The surface this nanobody covers on its target, a DUF4286 family protein from Pseudomonadota, is a helical face rich in acidic side chains, together with the neighbouring N-terminal strand. All structures and binding effects here are model predictions, and experiments might show something different.

Target sequence: MGDTKTTLVEFVVQGPAPDEWRMVLVEQGPWAPPLDGHLSRLQDRMYGCVEAALDGQLAERFPQSHGQHVVIQIDCYDLPRREVEEFFDRFSQGVFKYPDYRDALVASPFVKTLRFEIAFDADDRT

Starting nanobody, numbered straight along the chain: EVQLVESGGGLVQTGDSLRLSCAASGSDLSAYSSAWFRQAPGKQRELVARVLRTGITIYADFAKVRFTISRDTAKQTVYLQMSSLRPEDTAVYYCAVSDLAGLYWGQGTQVTVSS

The predicted pose of the binder on its target:
């Protein structure tokens, strides 16, 4: 652990639907091998976002998000797409199979749904 | 700007108990989710336990029976109570807290469990 602070979320935005709120994480490459440390840091950020949504930190800072849909969005630039997508798929499909996180989601008054999206630099322009 | 200092690590024998402490300063712990992680030599860092602001606790499978995370906001301290320690628990243990602004880490405390 070299750094004593890691950014959790770059920004929070409403949309595109008015009842949907997005916690946006930006991951800027290139990631020098080995990837393990980079993926571990990304994992830490994603868990932090899940926790902040579920325990009311998001709703405290953004009161209009209370009880609405939340998306944790990872915007990736210059990253190894295959390895990052494999990690993302495992995390997004698995986190709420863990009973403690599933129970926290069910019990939370702050979040109606919580889901994940990922985009790579070629995909984020329309 | 929360700052975290771990203590309570050391050399112990298999079967012993040990309590790690993490003193927080610069901000109120009640505003954060708190966690303990560990990293053994040559291995990836892994979650041990978390406690959310709401009091909900989350444990890694290896920790569920033997370890307990707790938080005392009056003392501004996060604890990890470890029991029935085994050589495979040997690692540097890191305290961490998080809010929307970031993840904040301590410098770690070494725990070594001898047979």
């Amino acid at each position: 652990m070299g750094d004593t602070k890691t950014t959790l979320v770059e920004f929070v935005v409403q949309g595109p639907a008015p009842d949907e709120w997005r916690m946006v994480l930006v991951e800027q490459g290139p990631w020098a091998p080995p990837l393990d440390g980079h993926l571990s840091r990304l994992q830490d950020r994603m868990y932090g976002c899940v926790e902040a949504a579920l325990d009311g930190q998001l709703a405290e800072r953004f009161p209009q998000s209370h009880g609405q849909h939340v998306v944790i969005q990872i915007d990736c630039y210059d990253l190894p797409r295959r390895e990052v997508e494999e990690f993302f798929d495992r995390f997004s499909q698995g986190v709420f199979k863990y009973p403690d996180y599933r129970d926290a989601l069910v019990a939370s008054p702050f979040v109606k749904t919580l889901r994940f999206e990922i985009a790579f630099d070629a995909d984020d322009r329309t | 700007e929360v700052q975290l200092v771990e203590s309570g690590g050391g050399l112990v024998q298999t079967g012993d108990s040990l309590r790690l402490s993490c003193a927080a300063s610069g901000s109120d712990l009640s505003a954060y989710s708190s966690a303990w992680f560990r990293q053994a030599p040559g291995k990836q860092r892994e979650l041990v336990a978390r406690v959310l602001r709401t009091g909900i606790t989350i444990y890694a499978d290896f920790a569920k029976v033997r370890f307990t995370i707790s938080r005392d906001t009056a003392k501004q301290t996060v604890y990890l109570q470890m029991s029935s320690l085994r050589p495979e628990d040997t690692a540097v243990y890191y305290c961490a807290v998080s809010d929307l602004a970031g993840l904040y880490w301590g410098q770690g405390t070494q725990v070594t469990v001898s047979s």

At the outset, CDR2 lies against the target's Glu51, Asp55 and Asp100, while CDR3 reaches from the N-terminal strand to Gln57 and Arg61.

Trial 1 changes alanine 101 to phenylalanine in CDR3, where the alanine only grazes the target's Lys5, Thr7 and Leu8. By the model's reckoning, the variant is a stronger binder than the starting design, and it becomes the current lead. The ring rests against the target's Arg61, and the binder's Ser98 gains a backbone hydrogen bond to Gln57. The larger side chain probably covers surface that a methyl group cannot reach.

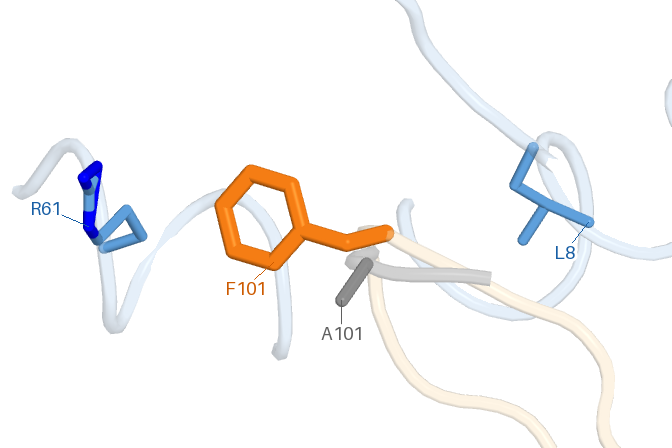
Alanine 101 to phenylalanine, with the old side chain gray, the new one orange and the target's Leu8 and Arg61 blue. The close-ups each come from a single predicted structure, whose polar contacts are dashed; the text counts only contacts that most of the models share.

Trial 2 changes leucine 52 to threonine in CDR2 and leucine 103 to threonine in CDR3. Leu52 lies against the target's Glu51 and Asp55, while Leu103 touches Asp44 and shares a backbone hydrogen bond with Thr6. Here the pair lowers predicted binding sharply, so both are dropped. The model cannot place the variant reliably. Shorter, more polar side chains may cover these spots poorly, but either change could be responsible.

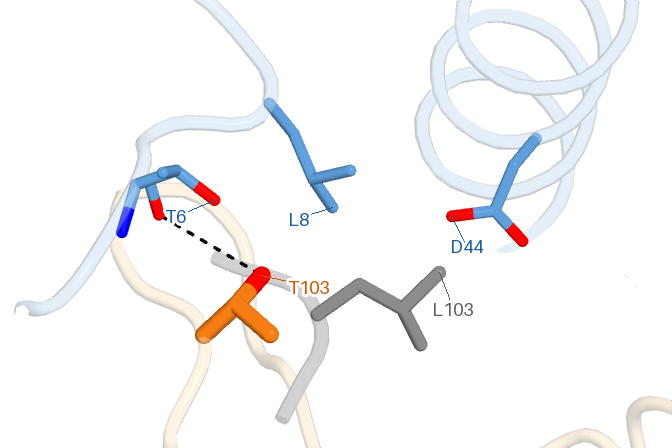
Leucine 103 to threonine, near the target's Thr6, Leu8 and Asp44.

Trial 3 changes isoleucine 58 to phenylalanine in CDR2 and leucine 100 to phenylalanine in CDR3. Ile58 touches the target's Asp100 and Tyr101. Leu100 meets the target's Arg61 and Phe62, and its backbone bonds to Gln57. In the prediction, the combination seems to hurt binding, and the lead stays. Phe58 keeps the same neighbours, and Phe100 adds the target's Val12, Met23 and Leu58, but the binder's Tyr59 and Ser98 lose their backbone hydrogen bonds. One or both rings may be pushing the loops out of position.

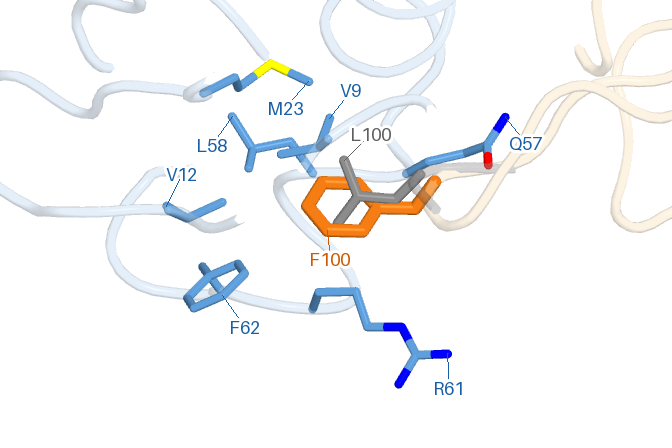
Leucine 100 to phenylalanine, among the target's Val12, Met23, Gln57, Leu58, Arg61 and Phe62.

Trial 4 changes leucine 52 to glutamate, alone, at the spot facing the target's Glu51 and Asp55. The variant's modelled grip on the target is far looser than before, and it is discarded. No dependable bound arrangement emerges. The likely problem is a negative charge placed beside two target carboxylates, together with the loss of a hydrophobic side chain.

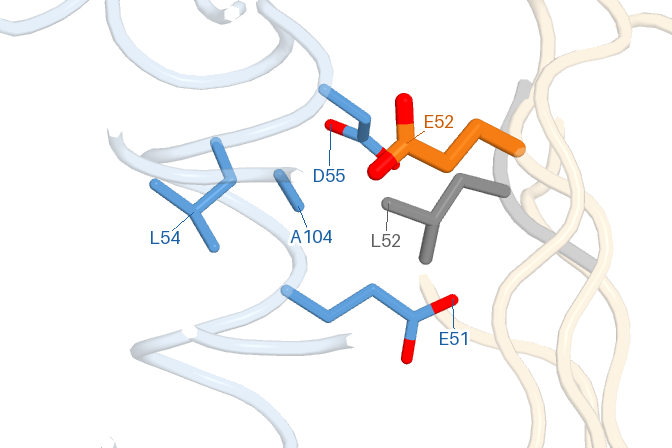
Leucine 52 to glutamate, beside the target's Glu51, Leu54 and Asp55.

Trial 5 changes serine 98 to valine and leucine 103 to aspartate, both in CDR3. Ser98 bonds through its backbone to the target's Gln57, and Leu103 contacts Thr6 and Asp44. The model rates this variant a much weaker binder than the current lead, so neither change stays. Its position on the target is uncertain. Asp103 might be repelled by the target's Asp44, or the branched valine might distort the loop.

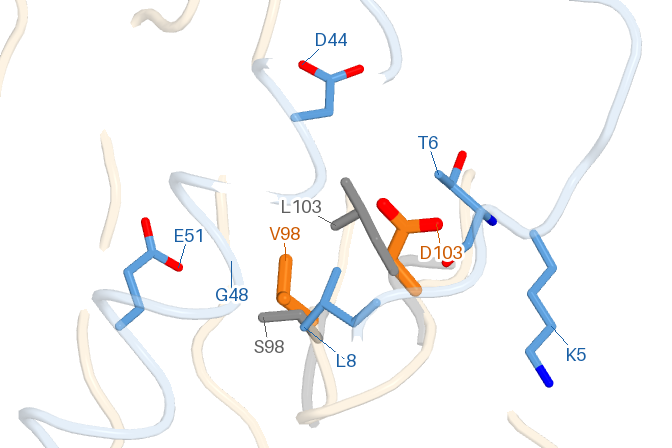
Leucine 103 to aspartate and serine 98 to valine, laid onto the earlier design's pose, with the target's Thr6, Leu8, Asp44 and Glu51.

Trial 6 changes isoleucine 58 to phenylalanine and leucine 103 to asparagine. The isoleucine sits against the target's Asp100 and Tyr101, the leucine against Thr6 and Asp44. Together they lower computed binding greatly and are set aside. Phe58 retains its contacts. Asn103 keeps the backbone bond to Thr6 but loses Asp44, and the binder's Ser98 lets go of Gln57. Three polar replacements at 103 have now fared badly, suggesting a need for hydrophobic bulk, though each came with a second change.

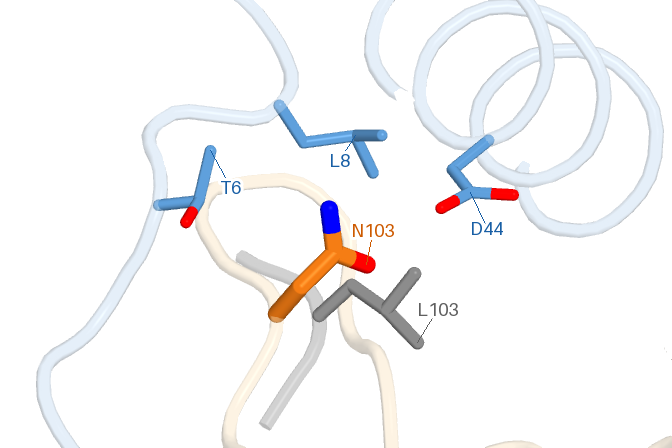
Leucine 103 to asparagine, near the target's Thr6, Leu8 and Asp44.

Trial 7 changes phenylalanine 101 to valine, removing the ring that rests on the target's Arg61. This seems to hurt predicted binding, so phenylalanine stays. Val101 forms a backbone hydrogen bond with the target's Leu8 but no longer reaches Arg61. The bond apparently does not make up for the missing ring.

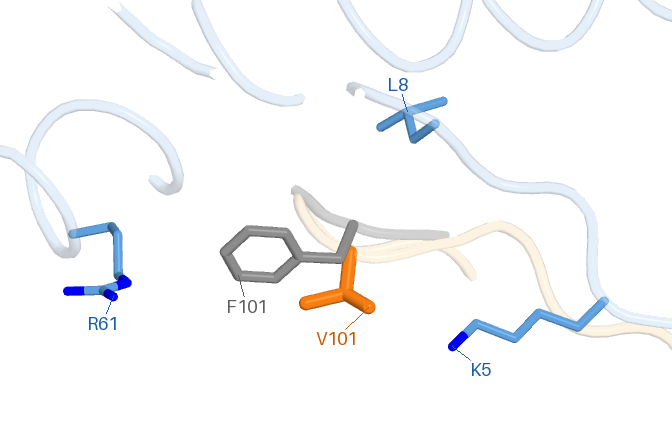
Phenylalanine 101 to valine, with the target's Lys5, Leu8 and Arg61.

Trial 8 changes leucine 52 to isoleucine and arginine 53 to tyrosine in CDR2. Leu52 covers the target's Glu51 and Asp55. Arg53 touches Gln57, bonds through its backbone to Asp55 and forms a salt bridge with Glu60. The predicted grip is far looser than before, and the lead is unchanged. The model finds no convincing way to dock this variant. Losing a positive charge on an acidic face is a plausible cause, although isoleucine's branching close to the backbone could also fit badly.

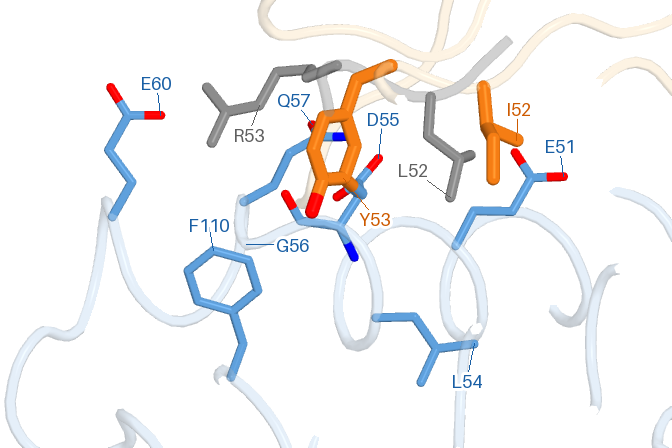
Arginine 53 to tyrosine and leucine 52 to isoleucine, facing the target's Glu51, Asp55, Gln57 and Glu60.

Trial 9 changes glycine 102 to asparagine in CDR3, where the glycine makes only faint contact with the target's Lys5, Thr6 and Leu8. By the model's reckoning, this is a stronger binder than the current lead, and it takes over. Asn102 lies against Lys5, while Phe101 picks up the target's Val9 and Leu103 trades Asp44 for Leu8. Elsewhere, the binder's Tyr59 gains a backbone bond to the target's Tyr98, and Ser33 loses its bond to Glu51. Replacing a flexible glycine may help settle CDR3 along the target's strand.

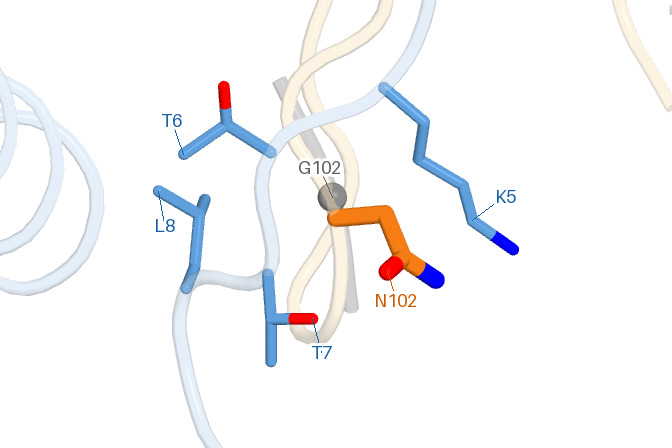
Glycine 102 to asparagine, alongside the target's Lys5, Thr6, Thr7 and Leu8.

Trial 10 changes phenylalanine 101 to leucine. The phenylalanine now touches the target's Val9 and Arg61 and shares a backbone bond with Leu8. Here leucine lowers modelled binding and is not kept. The backbone bond survives, but both side-chain contacts go. The binder's Trp105 also loses Lys5, while its Arg45 and Tyr94 pick up the target's Met1. As with valine, a smaller aliphatic group seems a poor substitute for a flat ring.

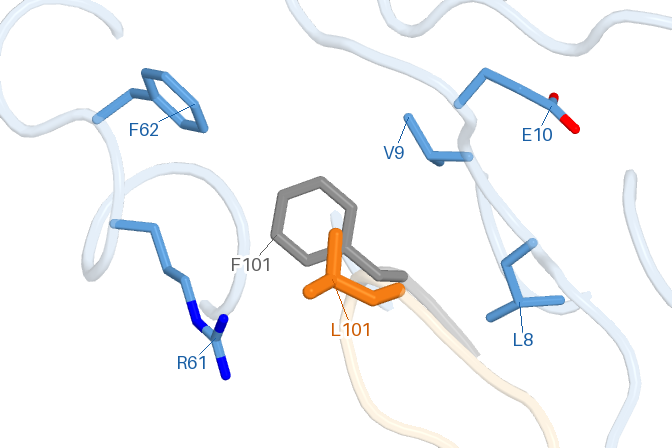
Phenylalanine 101 to leucine, near the target's Leu8, Val9 and Arg61.

Trial 11 changes serine 33 to arginine in CDR1 and leucine 52 to phenylalanine in CDR2. The serine only skims the target's Glu51, Asp55 and Gln57, and the leucine lies against Glu51 and Asp55. The pair seems to help predicted binding, and both changes enter the lead.

Arg33 forms a salt bridge with Glu51, hydrogen bonds to Gln57 and the Gly48 backbone, and touches Ala52 and Asp55 on the same target face. Phe52 keeps the leucine's contacts and adds the target's Leu54. The binder's Thr54 now hydrogen bonds to Asp55, and Ala31 gains a backbone bond to Gln57 as Leu100 loses one. A long cation and a broader hydrophobic side chain both plausibly suit this helix, but their contributions cannot be separated.

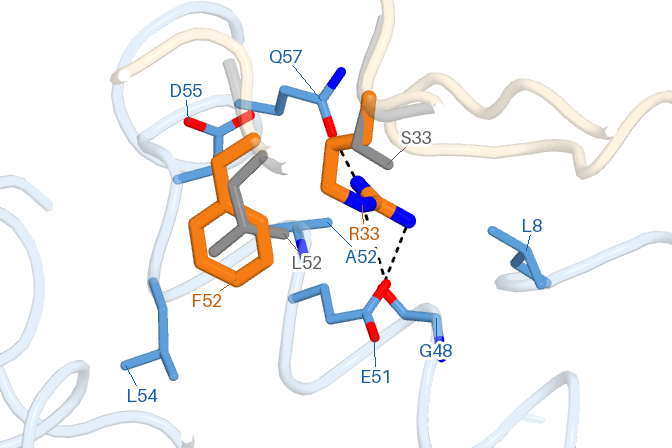
Serine 33 to arginine and leucine 52 to phenylalanine, against the target's Gly48, Glu51, Leu54, Asp55 and Gln57.

Trial 12 changes phenylalanine 101 to tyrosine, at a position now contacting the target's Leu8 and Val9. The computed grip is about as tight as before, so the lead keeps phenylalanine. Tyr101 makes the same contacts, suggesting that the ring matters and the hydroxyl adds little.

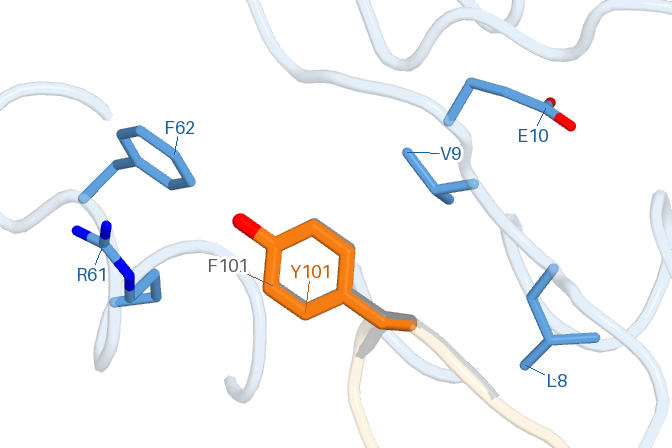
Phenylalanine 101 to tyrosine, beside the target's Leu8, Val9 and Arg61.

Trial 13 changes isoleucine 58 to valine and tyrosine 59 to serine. Ile58 touches the target's Asp100 and Tyr101, and the Tyr59 backbone bonds to that same aspartate. The model makes this about as good a binder as the current lead, which stays in place. All these contacts persist, probably because valine resembles isoleucine and a backbone bond does not need the tyrosine ring.

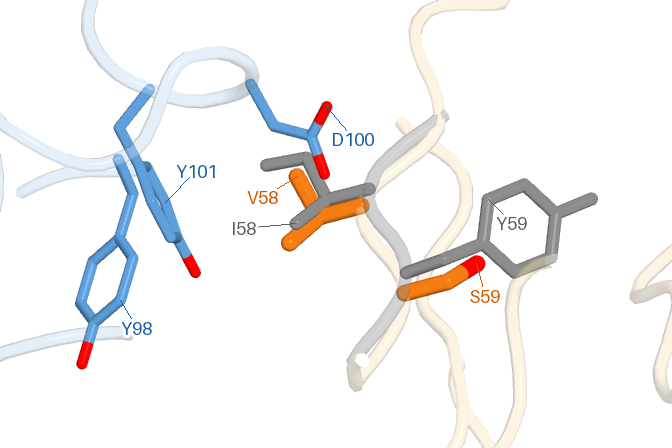
Isoleucine 58 to valine and tyrosine 59 to serine, with the target's Tyr98, Asp100 and Tyr101.

Trial 14 changes tyrosine 32 to threonine in CDR1, where the tyrosine just brushes the target's Gln57. This lowers predicted binding, so tyrosine remains. Threonine's own contact is equally faint and does not explain the drop. However, the binder's Arg33 no longer lies against Gln57, Thr54 loses a hydrogen bond to Asp55, and Ile56 leaves the target's Ala104. The tyrosine may support the surrounding loops.

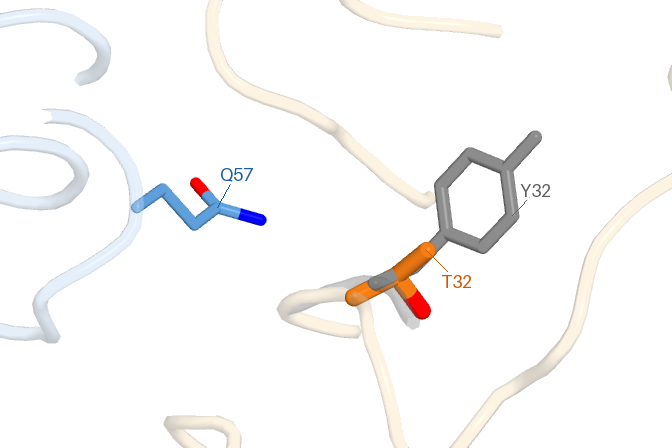
Tyrosine 32 to threonine, near the target's Gln57.

Trial 15 changes leucine 100 to tyrosine, where the leucine nestles against the target's Leu58, Arg61 and Phe62. In the model this seems to hurt binding, and leucine is retained. Tyr100 touches the target's Val9, Gln57, Arg61 and Phe62 but loses Leu58. Taken with the phenylalanine variant in trial 3, this suggests that a ring fits the hollow less well despite touching more residues.

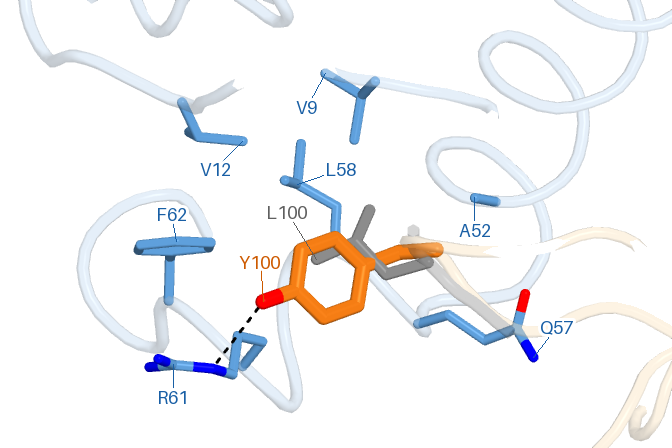
Leucine 100 to tyrosine, among the target's Val9, Gln57, Leu58, Arg61 and Phe62.

The best design overall comes from trial 11 and carries Arg33, Phe52, Phe101 and Asn102. It is predicted to bind far better than the starting nanobody, with a confidently modelled interface.

Final sequence: EVQLVESGGGLVQTGDSLRLSCAASGSDLSAYRSAWFRQAPGKQRELVARVFRTGITIYADFAKVRFTISRDTAKQTVYLQMSSLRPEDTAVYYCAVSDLFNLYWGQGTQVTVSS

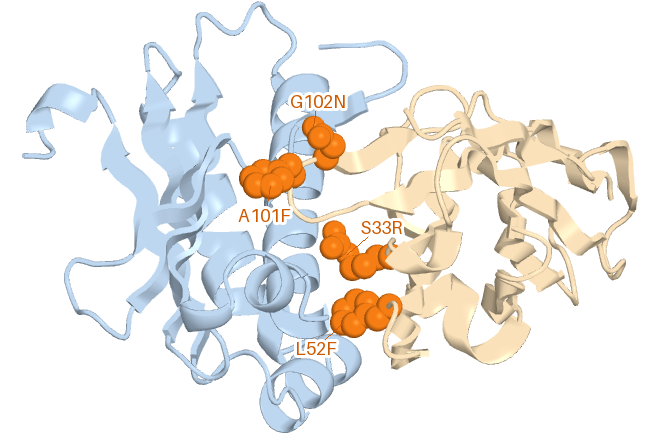
The whole final complex, with the target pale blue, the binder pale orange and the side chains that differ from the start as orange spheres.

Against the target's acidic patch of Glu51, Asp55 and Glu60, the predictions favor arginines at binder positions 33, 50 and 53, with leucine or phenylalanine at 52 and Tyr32 kept nearby. Along the target's N-terminal strand, they favor an aromatic ring at 101, asparagine over glycine at 102 and, less certainly, leucine at 103. Binder residues 101, 103 and 105 hold that strand through backbone hydrogen bonds. Leucine suits position 100, while 58 and 59 tolerate smaller side chains.

The predictions argue against an acid at 52, small or aliphatic residues at 101 and a bulky ring at 100. Polar residues at 103, threonine or isoleucine at 52 and loss of Arg53 also look risky, though these appear only in paired changes.